Client: The target is a DUF2188 domain-containing protein from Streptomyces: MNPTMLDSGMVRRKKEKKRPPWGIPKGIVLLATPEGWRTSVLTESGMLCGRLDVPTNTDPQEARSAAAVMVMELARDFHDTHVEVSWEPPQEPWSWTAQVTLAAESDSPSPDAEG

The starting nanobody, numbered sequentially along its chain, is: QVQLVESGGGLVQPGGSLRLSCVASGFSFSTSFGNSMGWFRQAPGKEREGLSRISLGGGGSTSYSDSVKGRFTISRDNAKNTVYLQMNSLKPEDTAVYYCARLYFVDFFDPEGAYWGQGTQVTVSS

Backbone model:
């Protein structure tokens, strides 16, 4: 909807850490639809909705795995946070829901593993 | 810490070719099934325009906008964690800043919903 950037005075930022308009992921809703696999990611301060980049006929278990990976990477990339995804038992044949919680750091590489 | 670094832009005559590269760090293409990488551009006074997309992980399906289909080719090299845009038959209308982006949702087009590179200038001029 927004047809233009704010104004011509916006300048680049050398190391801007952008705060996304949405918070750390807390839940996932995954829906099988005729148009593909739609995902809603519930966050502390908003919801992200979109479609997974997977074939429409992707198996439900594979689609859940892809959604979980995407959410873990969102949390890492935008919030520098490691999360875990726990899928709940399904209530309906076309819908899956997951809880997203902070990950334990027991077996994670230490920060010095990047050096 | 995700980083996307574009290179390969420059000045080229109409009809010429350029190959853009985008080296990604902080994540691996091979473990990001369900995500995609894309190329976008923004000409002065215009909105940012999606050009091409390639899925990550798996087989790497692609798509193109009508404005570049047949002239531009997206590809990736998982071993180098790099995505490319081969641009052929360049026209003055292709003059823009070209951006690499990591897309977490296929149909989510919002600057704050993608992870963007800094861009590389392409100028097509006689």
């Amino acid at each position: 909807m927004n047809p233009t950037m704010l104004d011509s005075g916006m300048v680049r930022r050398k190391k801007e850490k952008k705060r996304p308009p949405w918070g750390i992921p807390k839940g996932i809703v995954l829906l099988a639809t005729p148009e593909g696999w739609r995902t809603s990611v519930l966050t502390e301060s908003g919801m992200l909705c979109g479609r997974l980049d997977v074939p429409t006929n992707t198996d439900p278990q594979e689609a859940r795995s892809a959604a979980a990976v995407m959410v873990m990477e969102l949390a890492r990339d935008f919030h520098d946070t490691h999360v875990e995804v726990s899928w709940e038992p399904p209530q309906e044949p076309w819908s899956w829901t997951a809880q997203v919680t902070l990950a334990a750091e027991s077996d994670s590489p230490s920060p010095d593993a990047e050096g | 810490q995700v980083q996307l670094v574009e290179s390969g832009g420059g000045l080229v005559q109409p009809g010429g070719s350029l190959r853009l590269s985008c080296v990604a760090s902080g994540f691996s293409f091979s473990t990001s099934f369900g995500n995609s990488m894309g190329w976008f551009r923004q000409a002065p006074g215009k909105e940012r325009e999606g050009l091409s997309r390639i899925s990550l992980g798996g087989g790497g399906s692609t798509s193109y906008s009508d404005s570049v289909k047949g002239r531009f080719t997206i590809s990736r090299d998982n071993a180098k964690n790099t995505v490319y845009l081969q641009m052929n038959s360049l026209k003055p209308e292709d003059t823009a800043v070209y951006y690499c982006a990591r897309l977490y949702f296929v149909d989510f087009f919002d600057p704050e919903g993608a992870y963007w590179g800094q861009g590389t200038q392409v100028t097509v001029s006689s």

Consultant: Every structure and binding outcome here is computed, not measured.

Client: Binder Gly113, in CDR3, has no consistent target contact. Does the G113A mutant hold on to the target more tightly?

Consultant: Yes, by prediction, and it becomes the running best. Ala113 rests against target Leu48, and the binder resettles, bringing its Phe105 against target Leu74 and its Phe108 against target Cys49. The added methyl probably supplies a little hydrophobic contact and steadies the loop.

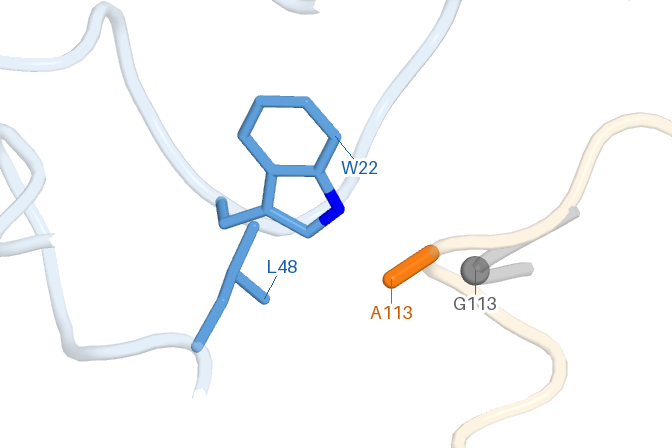
G113A beside target Trp22 and Leu48, with the old side chain gray, the new one orange and target residues blue. Here and below, any dashes link polar atoms that lie close in one sampled model; the text counts only contacts that most of the models share.

Client: Binder Gly34, in CDR1, makes a backbone hydrogen bond with target Asp53. Binder Val106, in CDR3, makes one with target Arg51 and touches both residues. Does G34V with V106A retain less affinity than the running best?

Consultant: No, it is predicted to hold more, so both substitutions carry forward alongside G113A. The pose adjusts, and Val34 meets Ala66, Val69 and Met70 on the target's helix, while Ala106 keeps the old contacts. Covering that hydrophobic patch may outweigh a few contacts lost elsewhere, though neither substitution can be credited alone.

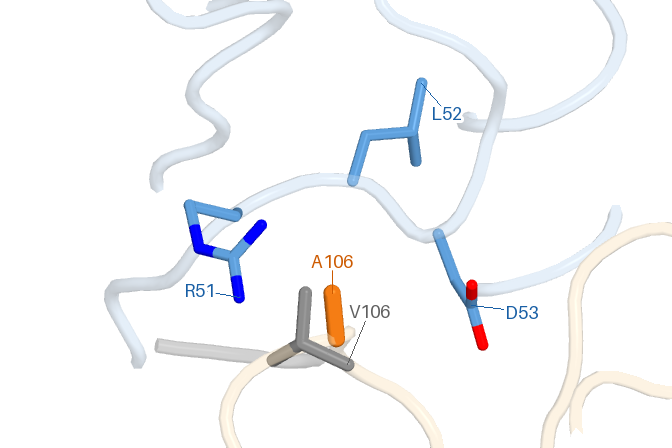
V106A beside target Arg51, Leu52 and Asp53.

Client: Binder Asp107, in CDR3, forms a salt bridge with target Arg51 and hydrogen-bonds to its backbone. Does D107Q do anything to binding at all?

Consultant: Not really; it is modelled as neutral, and the running best stands. Gln107 loses the salt bridge but bonds to the backbone of target Cys49 and Arg51, which may compensate.

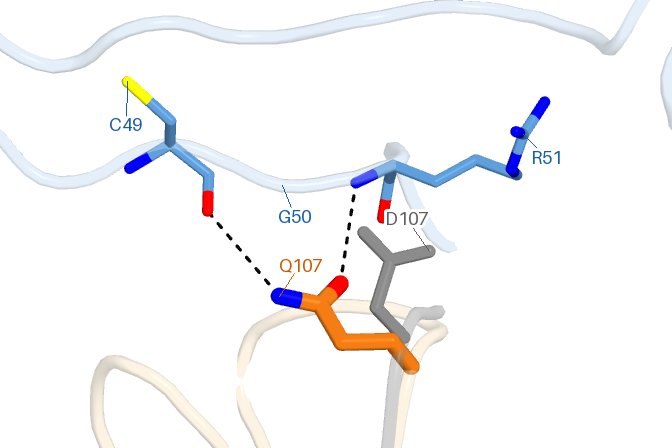
D107Q beside target Cys49, Gly50 and Arg51.

Client: Binder Ala113 now only grazes target Trp22, Leu48 and Leu74. If we introduce A113L, should we expect improvement?

Consultant: No, expect a steep decline. Leu113 presses against target Trp22 and Leu48, but the binder moves. The larger side chain probably needs more room than this spot offers, disturbing the wider fit.

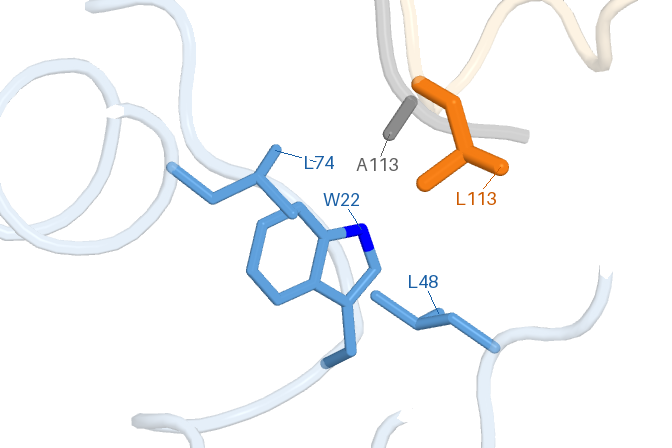
A113L beside target Trp22, Leu48 and Leu74.

Client: In CDR3, binder Phe105 lies across target Thr39, Leu48, Cys49, Gly50 and Met70, and binder Asp107 pairs with target Arg51. Is F105G with D107E something I'd regret ordering?

Consultant: Probably; predicted binding gets worse. Glu107 keeps the salt bridge, but Gly105 only skims the target in a rearranged interface. Losing the ring that spans strands and helix is the likely cost, although the pair doesn't isolate it.

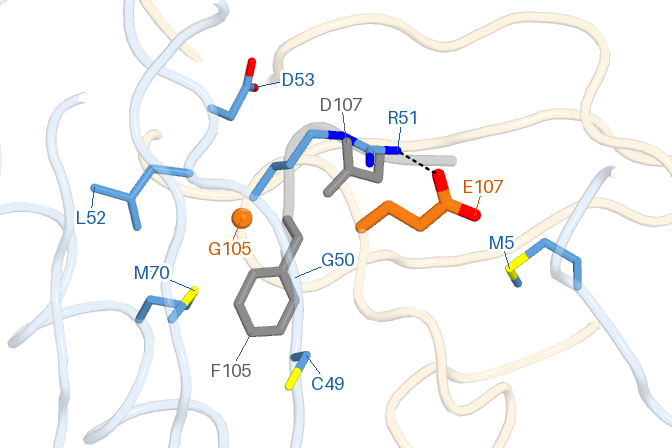
F105G and D107E among target Met5, Cys49 through Asp53, and Met70.

Client: Binder Arg53, in CDR2, forms a salt bridge with target Asp53. Does the R53G mutant grip more tightly?

Consultant: Seemingly not; its modelled grip loosens. Gly53 makes no lasting contact, and the pose changes. Binder Glu112 gains contacts with target Pro21 and Trp22, but these apparently cannot replace the charge pair.

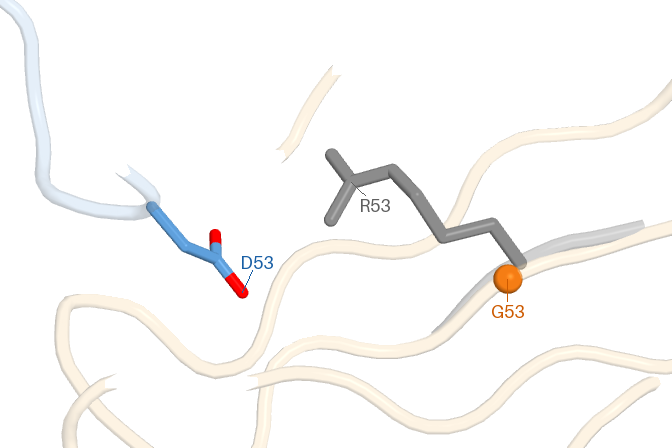
R53G beside target Asp53.

Client: Binder Val34 covers target Ala66, Val69 and Met70, while binder Ala106 sits against target Arg51 and Asp53. Does V34G with A106F retain less affinity than the running best?

Consultant: Yes, far less, by prediction. Gly34 regains its backbone bond with target Asp53 but gives up the helix patch, and binder Tyr104 loses its packing against target Asp77. Phe106 reaches no partners beyond alanine's. Lost hydrophobic cover and unhelpful bulk could both contribute.

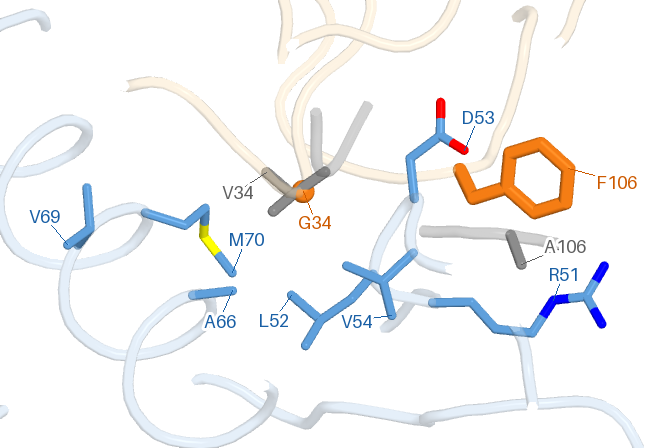
V34G and A106F among target Arg51 through Val54, Ala66, Val69 and Met70.

Client: Binder Ser55, in CDR2, brushes target Asp53, and binder Arg102, in CDR3, forms salt bridges with target Glu73 and Asp77. Does S55Y with R102H affect binding at all?

Consultant: Yes, it greatly weakens predicted binding. No reliable arrangement of the complex emerges, so the new contacts are unknown. Histidine, shorter and mostly uncharged, probably cannot sustain those salt bridges, and tyrosine may crowd its site.

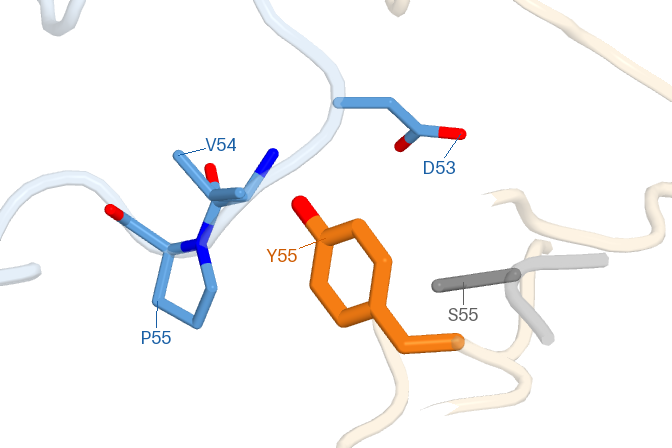
S55Y beside target Asp53, Val54 and Pro55.

Client: Binder Tyr104, in CDR3, nestles among target Met70, Glu73, Leu74, Asp77 and Phe78, hydrogen-bonding to that aspartate. Should we expect Y104W to improve the binder?

Consultant: No, expect a large decline. Trp104 keeps the hydrophobic partners but loses both acidic ones, including the hydrogen bond, and binder Tyr115 also slips off target Asp77. The site seems to suit tyrosine's smaller ring and polar tip.

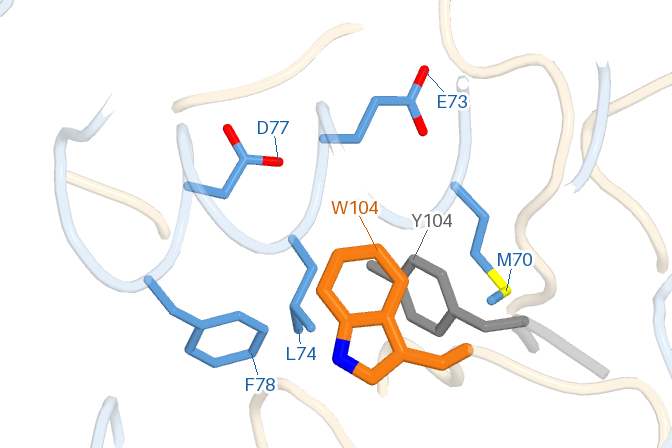
Y104W beside target Met70, Glu73, Leu74, Asp77 and Phe78.

Client: Binder Asn35, in CDR1, lightly contacts target Asp53 and Glu73, as binder Ala113 does target Trp22, Leu48 and Leu74. Would I regret ordering N35Y with A113W?

Consultant: Probably; computed binding is much worse, and the binder cannot be placed with confidence. Crowding at position 113 would agree with the leucine result, but Tyr35 may share the blame.

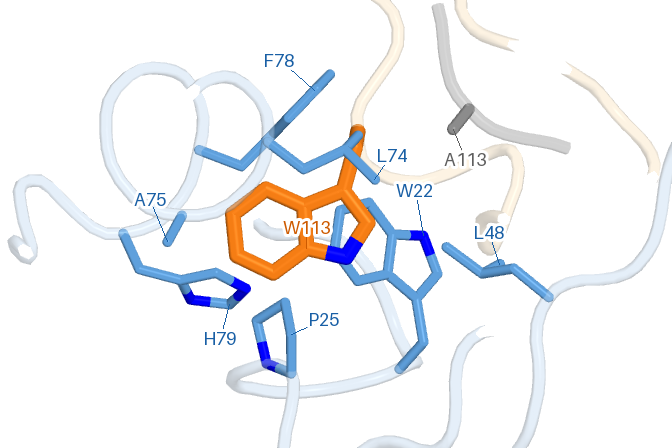
A113W, laid onto the earlier design's pose, among target Trp22, Pro25, Leu48, Leu74, Ala75, Phe78 and His79.

Client: Binder Tyr115, in CDR3, hydrogen-bonds to target Lys17 and leans on target Asp77 and Phe78. Does the Y115M mutant hold on more tightly?

Consultant: Seemingly not; its predicted grip stays similar, so the running best keeps tyrosine. In an altered pose, Met115 retains only target Phe78. Hydrophobic contact there may be enough at this position.

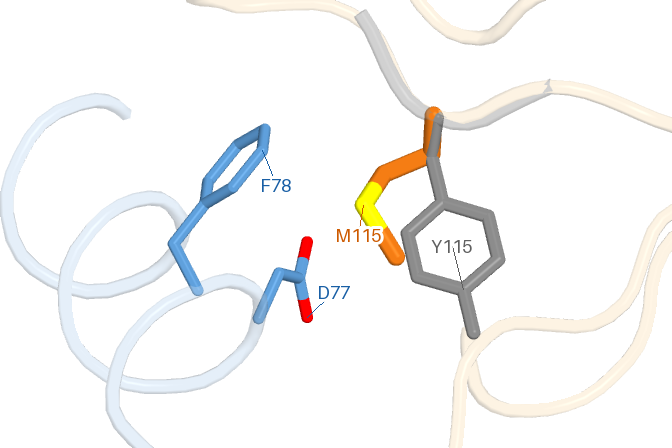
Y115M beside target Asp77 and Phe78, with the old binder laid onto the new pose.

Client: Binder Arg53 and Asp107 form salt bridges with target Asp53 and Arg51, respectively. Does R53Y with D107I retain less affinity than the running best?

Consultant: Yes, it is predicted to retain much less. Tyr53 finds no stable partner, and Ile107 touches target Arg51 without the salt bridge or hydrogen bond. Unlike glutamine, isoleucine has no polar side chain to offer, which plausibly compounds the loss of binder Arg53.

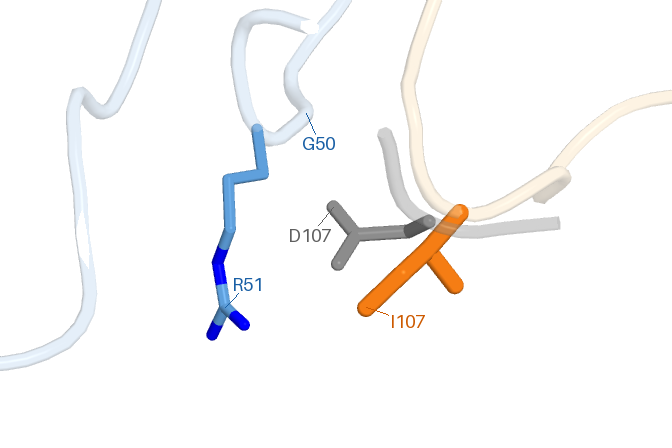
D107I beside target Gly50 and Arg51.

Client: Binder Phe33, in CDR1, touches target Ala66, and binder Ala106 lies against target Arg51 and Asp53. Does F33P with A106G do anything to binding?

Consultant: Yes, it weakens it in the predictions. Pro33 loses touch with the target, and Gly106 keeps only the backbone bond to target Arg51. Both remove packing, and either might also change how its loop bends.

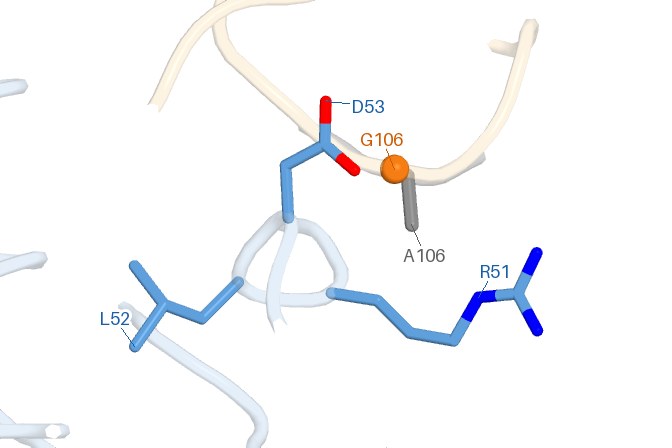
A106G beside target Arg51, Leu52 and Asp53.

Client: Binder Phe105 spans the target's strands and Met70, while binder Ala106 pairs backbones with target Arg51. If we introduce F105E with A106Y, should we expect improvement?

Consultant: No, expect a severe decline, with no trustworthy pose to read contacts from. Glutamate would put a charge on a largely nonpolar surface, and tyrosine may be too bulky next door.

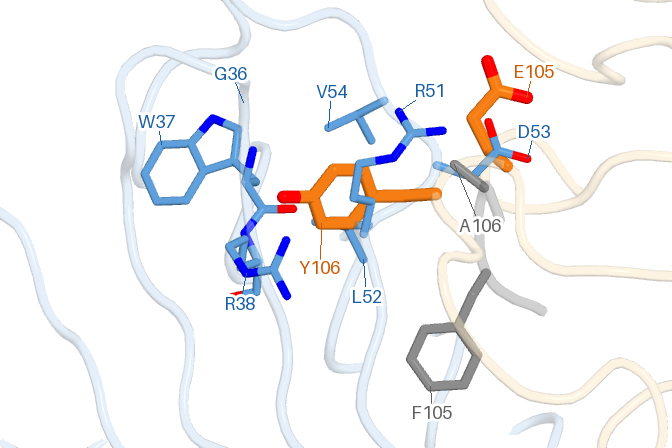
F105E and A106Y, laid onto the earlier design's pose, near target Gly36 through Arg38 and Arg51 through Val54.

Client: Binder Ser36, in CDR1, makes backbone and side-chain hydrogen bonds to target Asp53. Binder Ala114, in CDR3, just reaches target Phe78. Is S36A with A114G an order I'd regret?

Consultant: Probably; predicted binding falls sharply. Ala36 loses those bonds, although binder Ser55 picks one up, and Gly114 still grazes target Phe78. The missing hydroxyl is a plausible cause, but a floppier CDR3 could matter too.

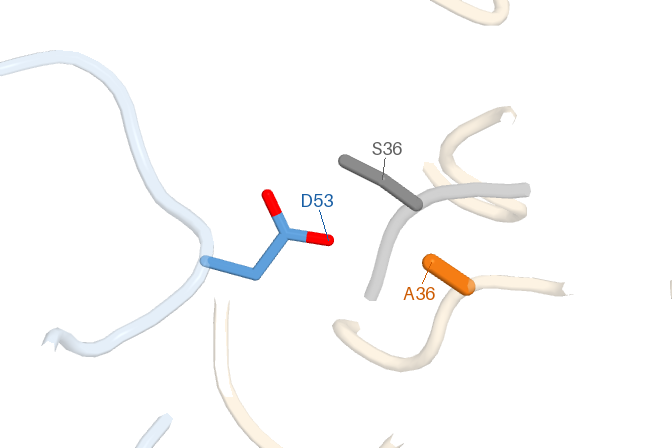
S36A beside target Asp53.

Client: Which design comes out best overall?

Consultant: The one carrying G34V, V106A and G113A. It is predicted to bind far better than the start, with a confidently modelled interface: QVQLVESGGGLVQPGGSLRLSCVASGFSFSTSFVNSMGWFRQAPGKEREGLSRISLGGGGSTSYSDSVKGRFTISRDNAKNTVYLQMNSLKPEDTAVYYCARLYFADFFDPEAAYWGQGTQVTVSS

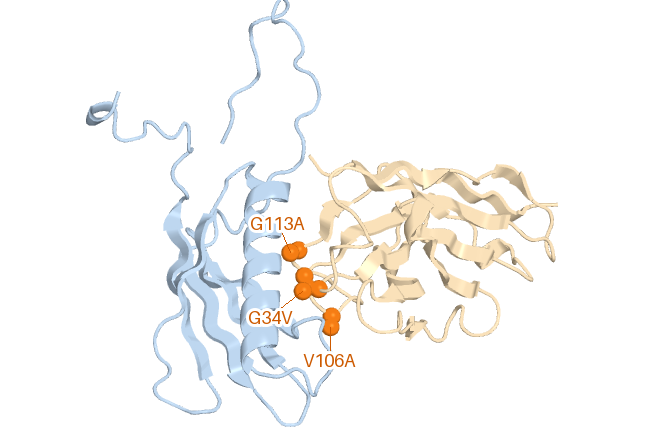
The final complex, with the target pale blue, the binder pale orange and the side chains changed by G34V, V106A and G113A as orange spheres.

Client: So what does this target want from a binder?

Consultant: The predictions favor a hydrophobic center flanked by matched polar groups. On the binder, that means tyrosine at 104 and valine at 34 against the target's helix, with phenylalanine at 105 reaching across to its strands. Around them, binder Arg102 meets target Glu73 and Asp77, while binder Arg53 and Ser36 hold target Asp53. Several of these preferences rest on paired substitutions and are less certain.

Alanine is favored at binder positions 106 and 113, where designs with glycine or large side chains fare worse. Position 107 accepts aspartate or glutamine, both able to bond to the target's backbone, and 115 accepts tyrosine or methionine. The predictions argue against adding bulk at the alanine sites, enlarging binder Tyr104, removing the ring at 105, or leaving the target's acidic residues without partners.